# Designing a minibinder for immunity protein 63

How can a small protein hold a surface that mixes charge with nonpolar patches? Our target, immunity protein 63 of a polymorphic toxin system from Micrococcaceae, offers many carboxylates, a cluster of histidines and several exposed valines. Any polar group buried there gives up water and needs a partner in exchange.

Target sequence: MKDDQKVLDYLAQLKEQIEKVIINLPKENSAQVYVRKHHIHLDLQGHRLSVFTLVVGGEAPELVYDGRYIGFRTIPEGLDEVMEFVEETIDDVATFVLSTKPLLAHKRSVFRRAFICIPSNHGPEWKLQQFS

Starting binder, 93 residues: MLRRRTPEERRRARLRARVMDRLRPLADRLLAQGRSPEETIEALFERFREYARENPDLPVSEERVSFEARPLRGGRYYIFVQAISQDDIDRLQ

In silico complex, binder last:
């Protein structure tokens, strides 16, 4: 199918570009790229924390921590913006994972869901909200 | 390779994101109740079909929806809840 082939070609291109970014990560950072039917999943993990997963290739890229917390930034409008998001997020997560900074967690209250915060060198701090 | 979205495409993308976001808490609840990942995914497709019938402005076919289980520490699972719309496919060059 033509549409399926367009998606596969795009994901292959995206995977190649992501692999160029992660090739020079410190070995204390584990990075694994998974090509799925419609998306790329990039797992980022160090020794002290659970896994962060970047999801790209759909409409809204996501950062997920430990399968419980999800955060978003601006929806990218082109491949260059998708790659900028990927590079900035990798840098923020890899830096944080290797740091001694605590994972700050805020418990659920009557007025808001629980969330965690990750510092960023590229914008406002990440705020990952528990989605259930 | 992606052209920029039109205003209408952005509006539809936001609507789809809200619908898909509703499916994540359902997945988490069903897994917490002890349902298998396979049973949970079946329930997500049933709920997606209901949403699609209720929202004709959400042009995402079932074949373009992905629900995929990932094992986590401690025997937990995470279900990825994602879609690629025809709008997004049309933006690929």
């Amino acid at each position: 199918m033509k549409d399926d082939q367009k998606v596969l070609d795009y994901l292959a291109q995206l995977k190649e570009q992501i692999e160029k970014v992660i090739i020079n990560l410190p070995k204390e950072n584990s990075a694994q790229v998974y090509v799925r039917k419609h998306h790329i999943h990039l797992d980022l993990q160090g020794h002290r924390l659970s896994v962060f997963t970047l999801v790209v290739g759909g409409e809204a890229p996501e950062l997920v921590y430990d399968g419980r917390y999800i955060g978003f930034r601006t929806i990218p409008e082109g491949l260059d913006e998708v790659m900028e998001f990927v590079e900035e997020t990798i840098d923020d997560v890899a830096t944080f994972v290797l740091s001694t900074k605590p994972l700050l967690a805020h418990k659920r209250s009557v007025f808001r869901r629980a969330f965690i915060c990750i510092p960023s060198n590229h914008g406002p701090e990440w705020k990952l909200q528990q989605f259930s | 390779m992606l052209r920029r979205r039109t205003p209408e495409e952005r509006r539809r993308a936001r609507l789809r994101a809200r619908v898909m976001d509703r499916l994540r808490p359902l997945a988490d609840r069903l897994l917490a109740q002890g349902r298998s990942p396979e049973e949970t995914i079946e329930a997500l497709f049933e709920r997606f079909r209901e949403y699609a019938r209720e929202n004709p402005d959400l042009p995402v076919s079932e074949e373009r929806v992905s629900f995929e289980a990932r094992p986590l520490r401690g025997g937990r699972y995470y279900i990825f809840v994602q879609a690629i719309s025809q709008d997004d496919i049309d933006r690929l060059q």

All structures and binding changes here are a model's predictions, not experimental observations. Each round mutates the binder and compares the variant with the working design, the best one so far.

1. What p.Met1Arg does to predicted binding is essentially nothing, so the working design stands. Methionine at the binder's flexible tip rests against target Gln13, whereas arginine only grazes target Asp80. Neither contact seems to matter much.

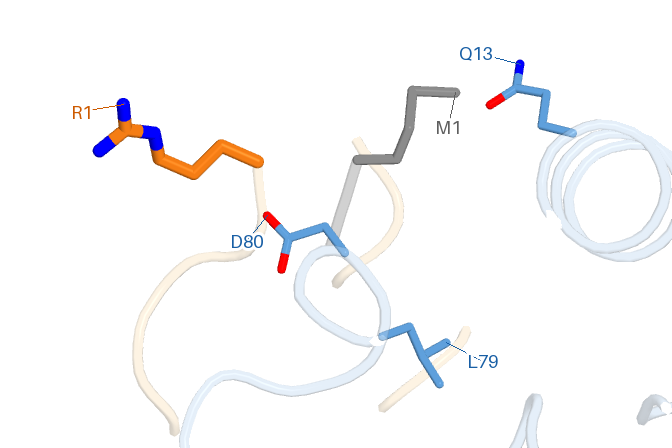
p.Met1Arg near target Gln13, Leu79 and Asp80, with the old side chain gray, the new one orange and target residues blue. Only one of the repeated predictions is pictured each time, with dashes for its possible hydrogen bonds; the description keeps to bonds found in a majority of the models.

2. When p.Gln82Lys is modelled, the complex is severely destabilized, and we discard the mutation. Gln82, on the binder's second strand, lies against target His39 and Val55 and hydrogen-bonds to target Glu62. The variant cannot be placed reliably, so we can only infer that this partly nonpolar spot suits a neutral amide better than a charge.

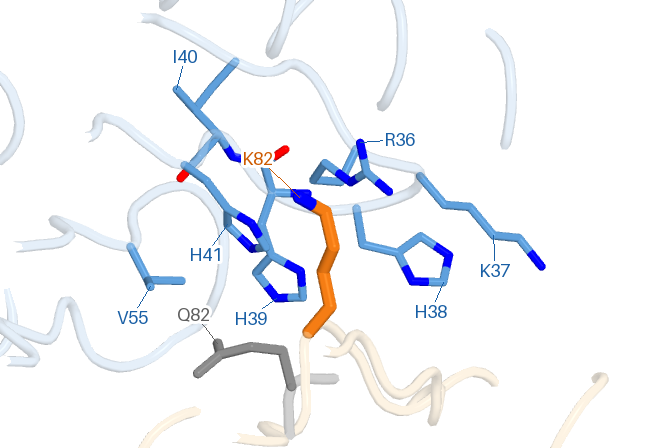
p.Gln82Lys laid onto the earlier pose, near target His39, His41 and Val55.

3. As for p.Ser66Asp, the binder is predicted to end up binding better, and this becomes the working design. Serine, on the first strand, hydrogen-bonds to target His38. Aspartate bonds to the target's His38 backbone and to both His38 and His39, nestling against them. A polar group with greater reach probably engages this loop more fully.

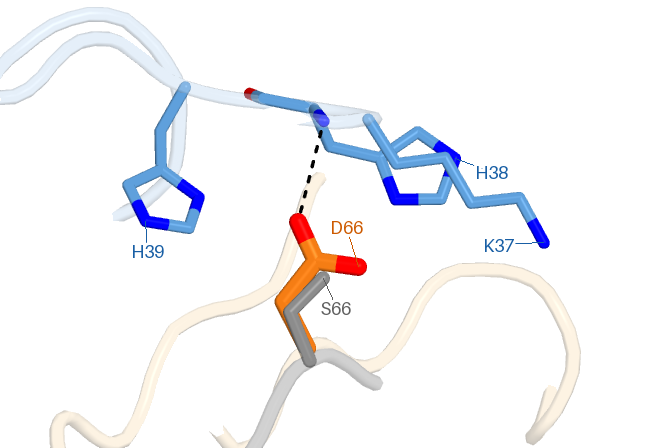
p.Ser66Asp beside target Lys37, His38 and His39.

4. Comparing p.Leu92Ile with the working design gives a predicted tie, and leucine stays. Near the binder's C-terminus, either isomer covers Lys6, Val7 and Tyr10 of the target helix and keeps a backbone hydrogen bond to Lys6. The patch seems indifferent to where the side chain branches.

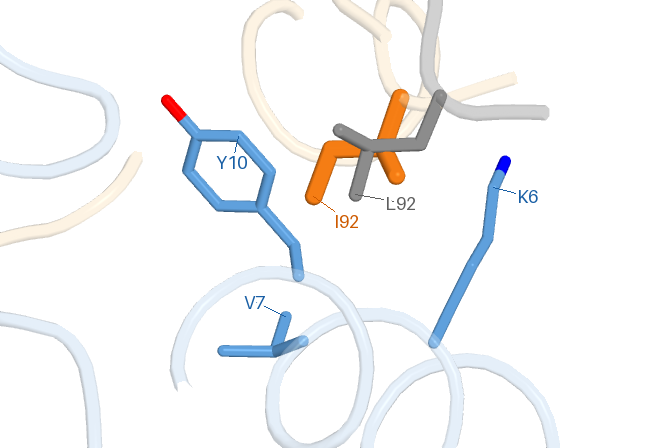
p.Leu92Ile against target Lys6, Val7 and Tyr10.

5. The binder is changed by p.Leu2Phe, with no net effect on computed binding, so we keep leucine. In the N-terminal loop, Leu2 contacts target Tyr10 and Gly78. The ring retains these and also reaches target Glu77, but the added surface brings no evident gain.

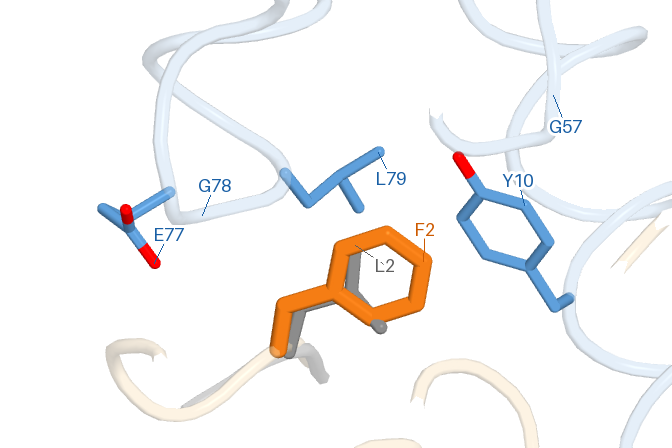
p.Leu2Phe near target Tyr10, Glu77 and Gly78.

6. p.Tyr78Phe appears inconsequential for predicted binding and is not adopted. Both rings, projecting from the second strand, sit against target Val64, Gly67 and Phe131. The ring presumably does the work, with the hydroxyl adding little.

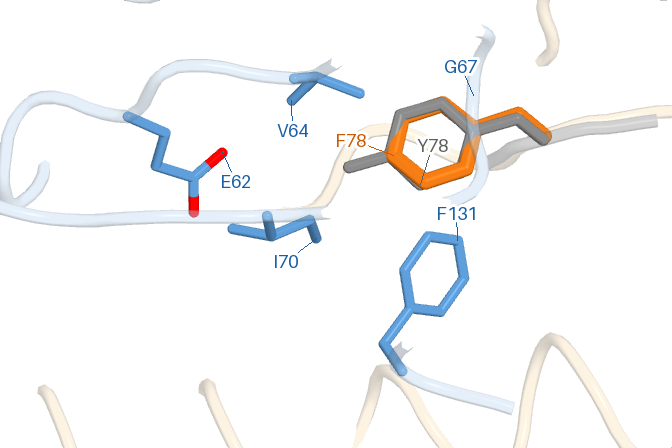
p.Tyr78Phe among target Val64, Gly67 and Phe131.

7. What p.Phe80Arg does to predicted binding is reduce it sharply, and we reject it. Phe80, on the second strand, covers His41, Thr53 and Val55 of the target sheet. Arginine still touches Val55, hydrogen-bonds to His41 and forms a salt bridge with target Glu62. However, the pose shifts, and binder Arg5 loses its hydrogen bonds to target Pro76 and Glu77. A new ion pair apparently cannot repay the loss of a well-seated ring.

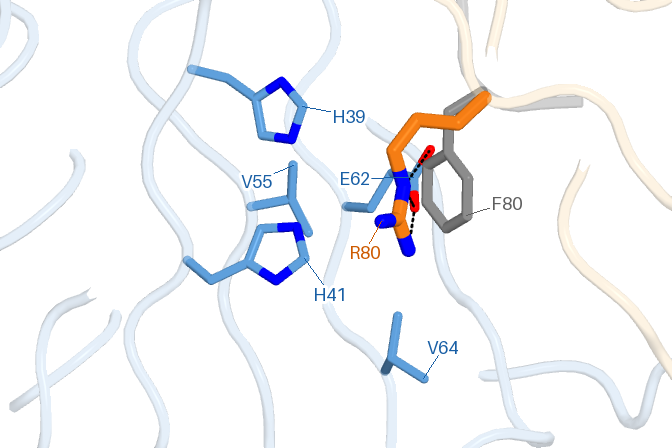
p.Phe80Arg near target His41, Val55 and Glu62, with the old binder laid onto the new pose.

8. When p.Asp66Gln is modelled, the stability of the complex is about the same, and aspartate stays. Glutamine gives up the contacts with target His38 and His39 but hydrogen-bonds to the backbone of target Lys37, while binder Arg64 regains a backbone bond to His38. Negative charge thus seems unnecessary at position 66. Unlike serine, both residues bond to this loop's backbone, which may be what counts.

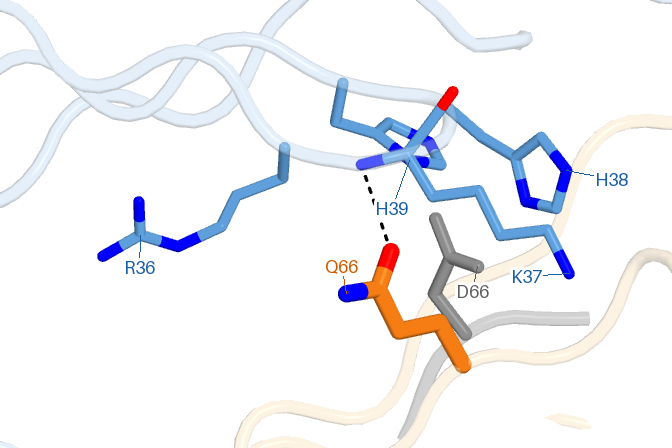
p.Asp66Gln beside target Lys37, His38 and His39.

9. As for p.Arg76Lys, the binder ends up with about the same predicted binding, and nothing is carried forward. Arg76, on the second strand, lies near the like charge of target Arg68, while lysine makes no persistent contact. The position seems to contribute little overall.

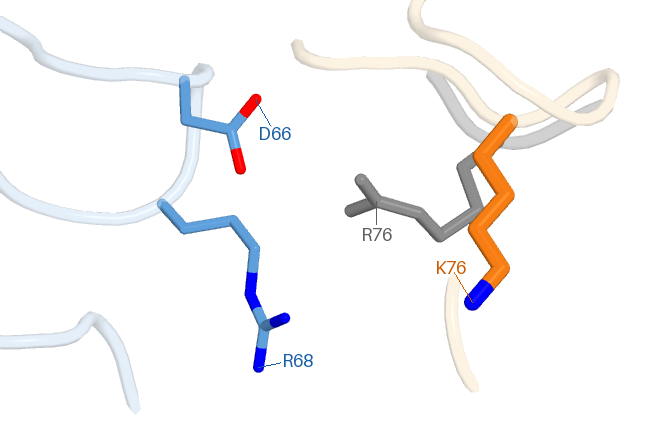
p.Arg76Lys near target Asp66 and Arg68.

10. Between p.Glu68Ser and the working design, the predicted advantage goes heavily to the working design. Glu68, on the first strand, lies along target Arg36 and forms a salt bridge with it. With serine, the model finds no dependable binding arrangement. Serine lacks both the reach and the charge, which suggests that this ion pair anchors the strand.

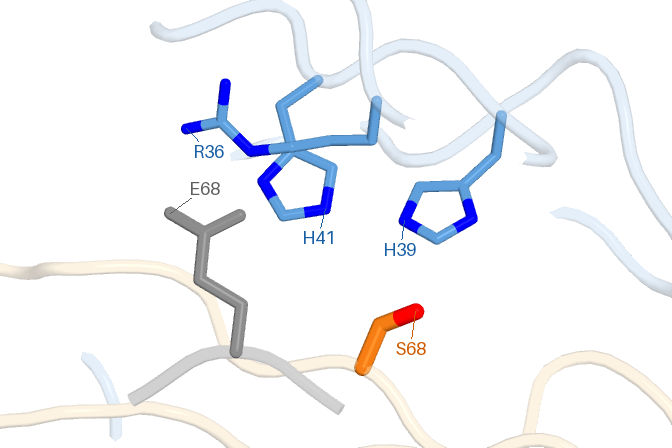
p.Glu68Ser near target Arg36, His39 and His41.

11. The binder is changed by p.Leu72Val, and no net effect is predicted, so leucine remains. Both first-strand residues touch target Gly67. A smaller aliphatic side chain seems sufficient for this modest contact.

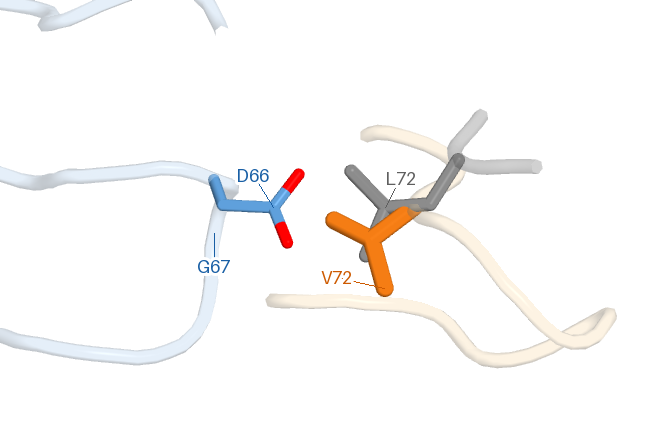
p.Leu72Val beside target Asp66 and Gly67.

12. p.Gln86Arg appears highly detrimental to predicted binding and is dropped. Gln86, in the third helix, hydrogen-bonds to target Asp3. We might expect arginine to make a salt bridge there, yet the variant has no trustworthy pose. Its length may be a poor fit, but the contacts do not settle the cause.

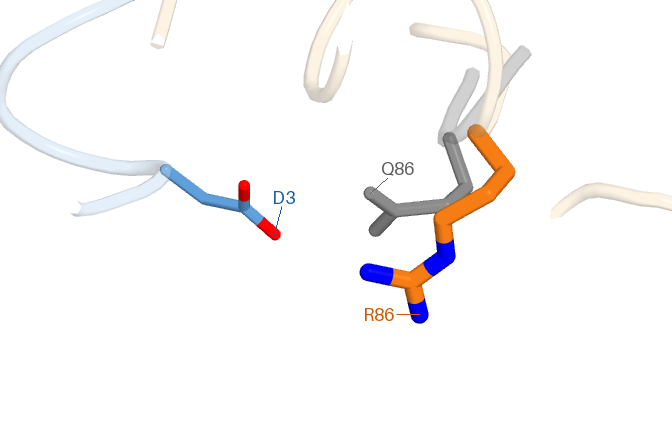
p.Gln86Arg laid onto the earlier pose, near target Asp3.

13. What p.Ile84Leu does to computed binding is negligible, so isoleucine stays. Ile84, in the loop after the second strand, leans on target His38. Leucine does too and also reaches target Val7, so either aliphatic shape appears adequate.

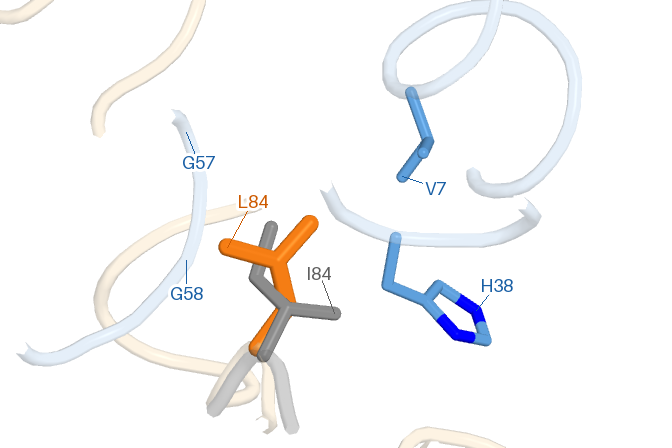
p.Ile84Leu near target Val7 and His38.

14. When p.Ala17Glu is modelled, the complex is essentially unaffected, and we retain alanine. Ala17, in the first helix, just brushes target Glu59, and glutamate only skims target Ala60, Phe72 and Ile75. The new charge probably stays mostly in water.

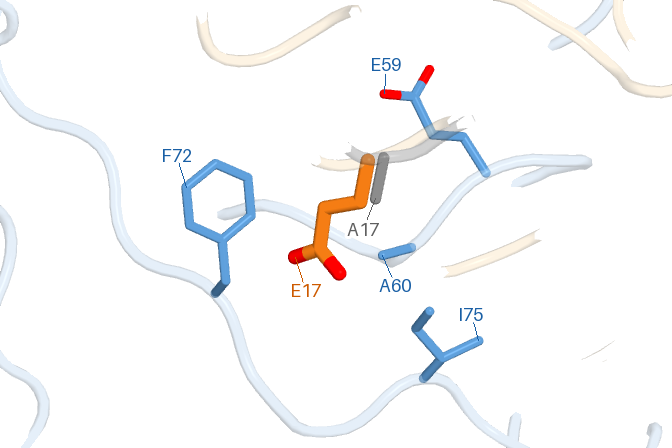
p.Ala17Glu near target Glu59, Ala60, Phe72 and Ile75.

15. As for p.Leu2Arg, the binder is expected to bind about as well as before, and the working design is unchanged. Arginine trades leucine's contacts with target Tyr10 and Gly78 for a salt bridge to target Glu81. With leucine, phenylalanine and arginine all comparable, this position looks permissive.

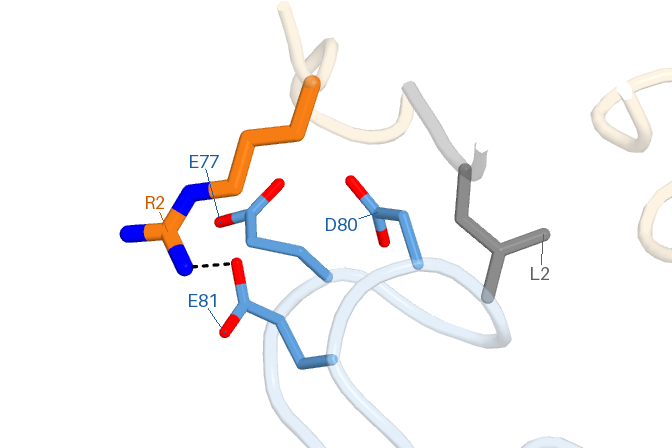
p.Leu2Arg near target Glu77, Asp80 and Glu81, with the old binder laid onto the new pose.

16. Setting p.Asp88Asn against the working design gives the predicted advantage to the variant, which we carry forward alongside Asp66. Aspartate, in the third helix, makes only glancing contact with target Gly58, whereas asparagine settles against target Glu59. Removing the charge while keeping the shape plausibly relieves repulsion from that glutamate. Elsewhere, binder Asp21 gains a salt bridge with target Arg73, which may also help.

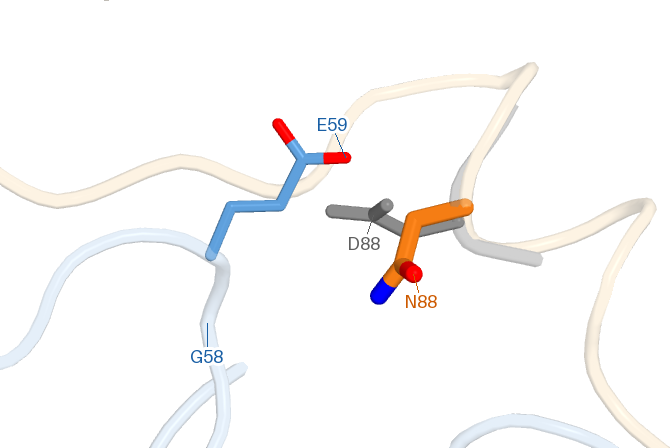
p.Asp88Asn beside target Gly58 and Glu59.

17. The binder is changed by p.Arg91Leu, and a large impairment is predicted, so arginine stays. From the third helix, Arg91 hydrogen-bonds to the backbone of target Glu77. Leucine touches target Gly78 but has no side-chain donor, and binder Arg5 also loses its backbone bond to Glu77. These hydrogen bonds likely secure the target loop in a way that nonpolar contact cannot.

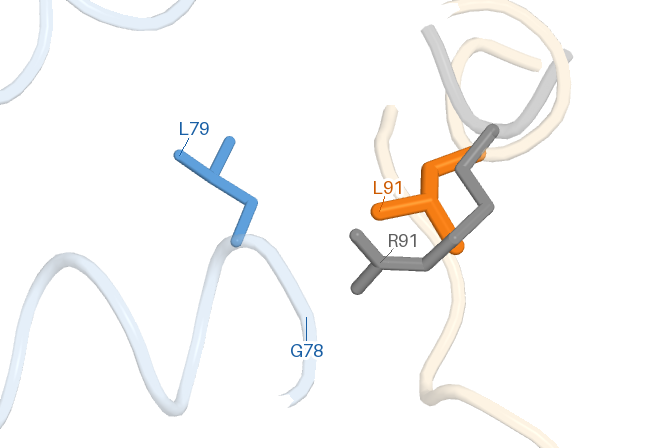
p.Arg91Leu near target Gly78 and Leu79, with the old binder laid onto the new pose.

18. p.Arg73Pro appears to make no real difference to predicted binding and is not kept. At the end of the first strand, both residues contact target Leu49. That contact seems to use only arginine's hydrocarbon portion, which proline can replace.

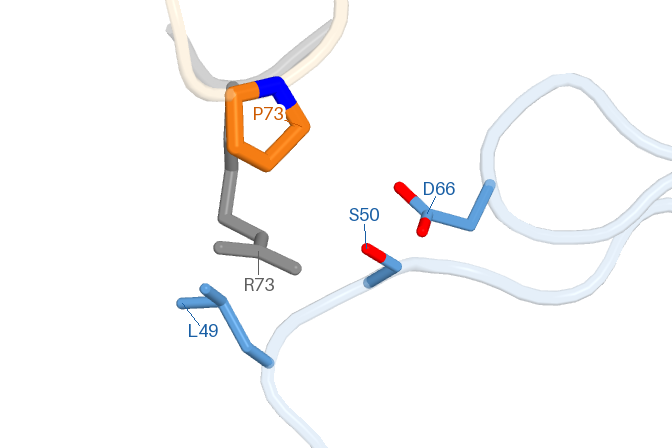
p.Arg73Pro near target Leu49, Ser50 and Asp66.

The best design overall is p.Ser66Asp + p.Asp88Asn. It is predicted to bind far better than the starting binder, with a confidently modelled interface.

Final sequence: MLRRRTPEERRRARLRARVMDRLRPLADRLLAQGRSPEETIEALFERFREYARENPDLPVSEERVDFEARPLRGGRYYIFVQAISQDNIDRLQ

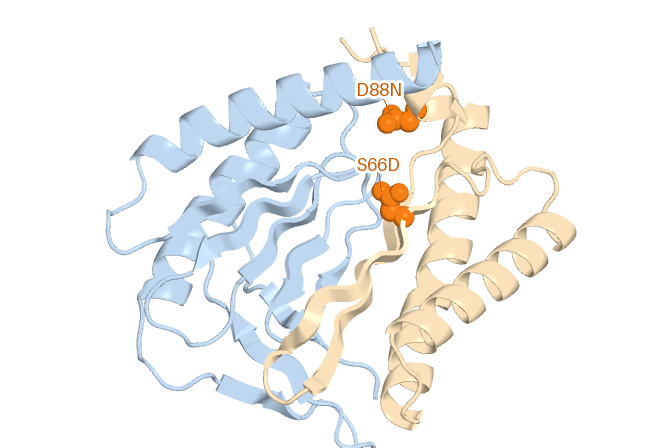
The final complex, with the target pale blue, the binder pale orange and the side chains of p.Ser66Asp + p.Asp88Asn as orange spheres.

What, then, does this target want? On its sheet, the predictions favor an aromatic ring at binder position 80, over target His41, Thr53 and Val55, and a neutral amide at binder position 82, beside target His39 and Glu62. Around that center, they favor binder Glu68 paired with target Arg36, binder Gln86 bonded to target Asp3, and binder Arg91 donating to the backbone of target Glu77. Binder position 66 does best with a polar group that reaches the target's histidine loop, such as aspartate or glutamine, and binder position 88 with a neutral amide next to target Glu59.

The predictions allow more latitude elsewhere on the binder: either ring tested at 78, similar aliphatic residues at 72, 84 and 92, and the changes tried at 1, 2, 17, 73 and 76. They argue against cutting back the glutamate at 68, making 91 purely nonpolar, or placing an acid at 88. They also argue against positive charge at 80, 82 or 86, even though target carboxylates lie close by.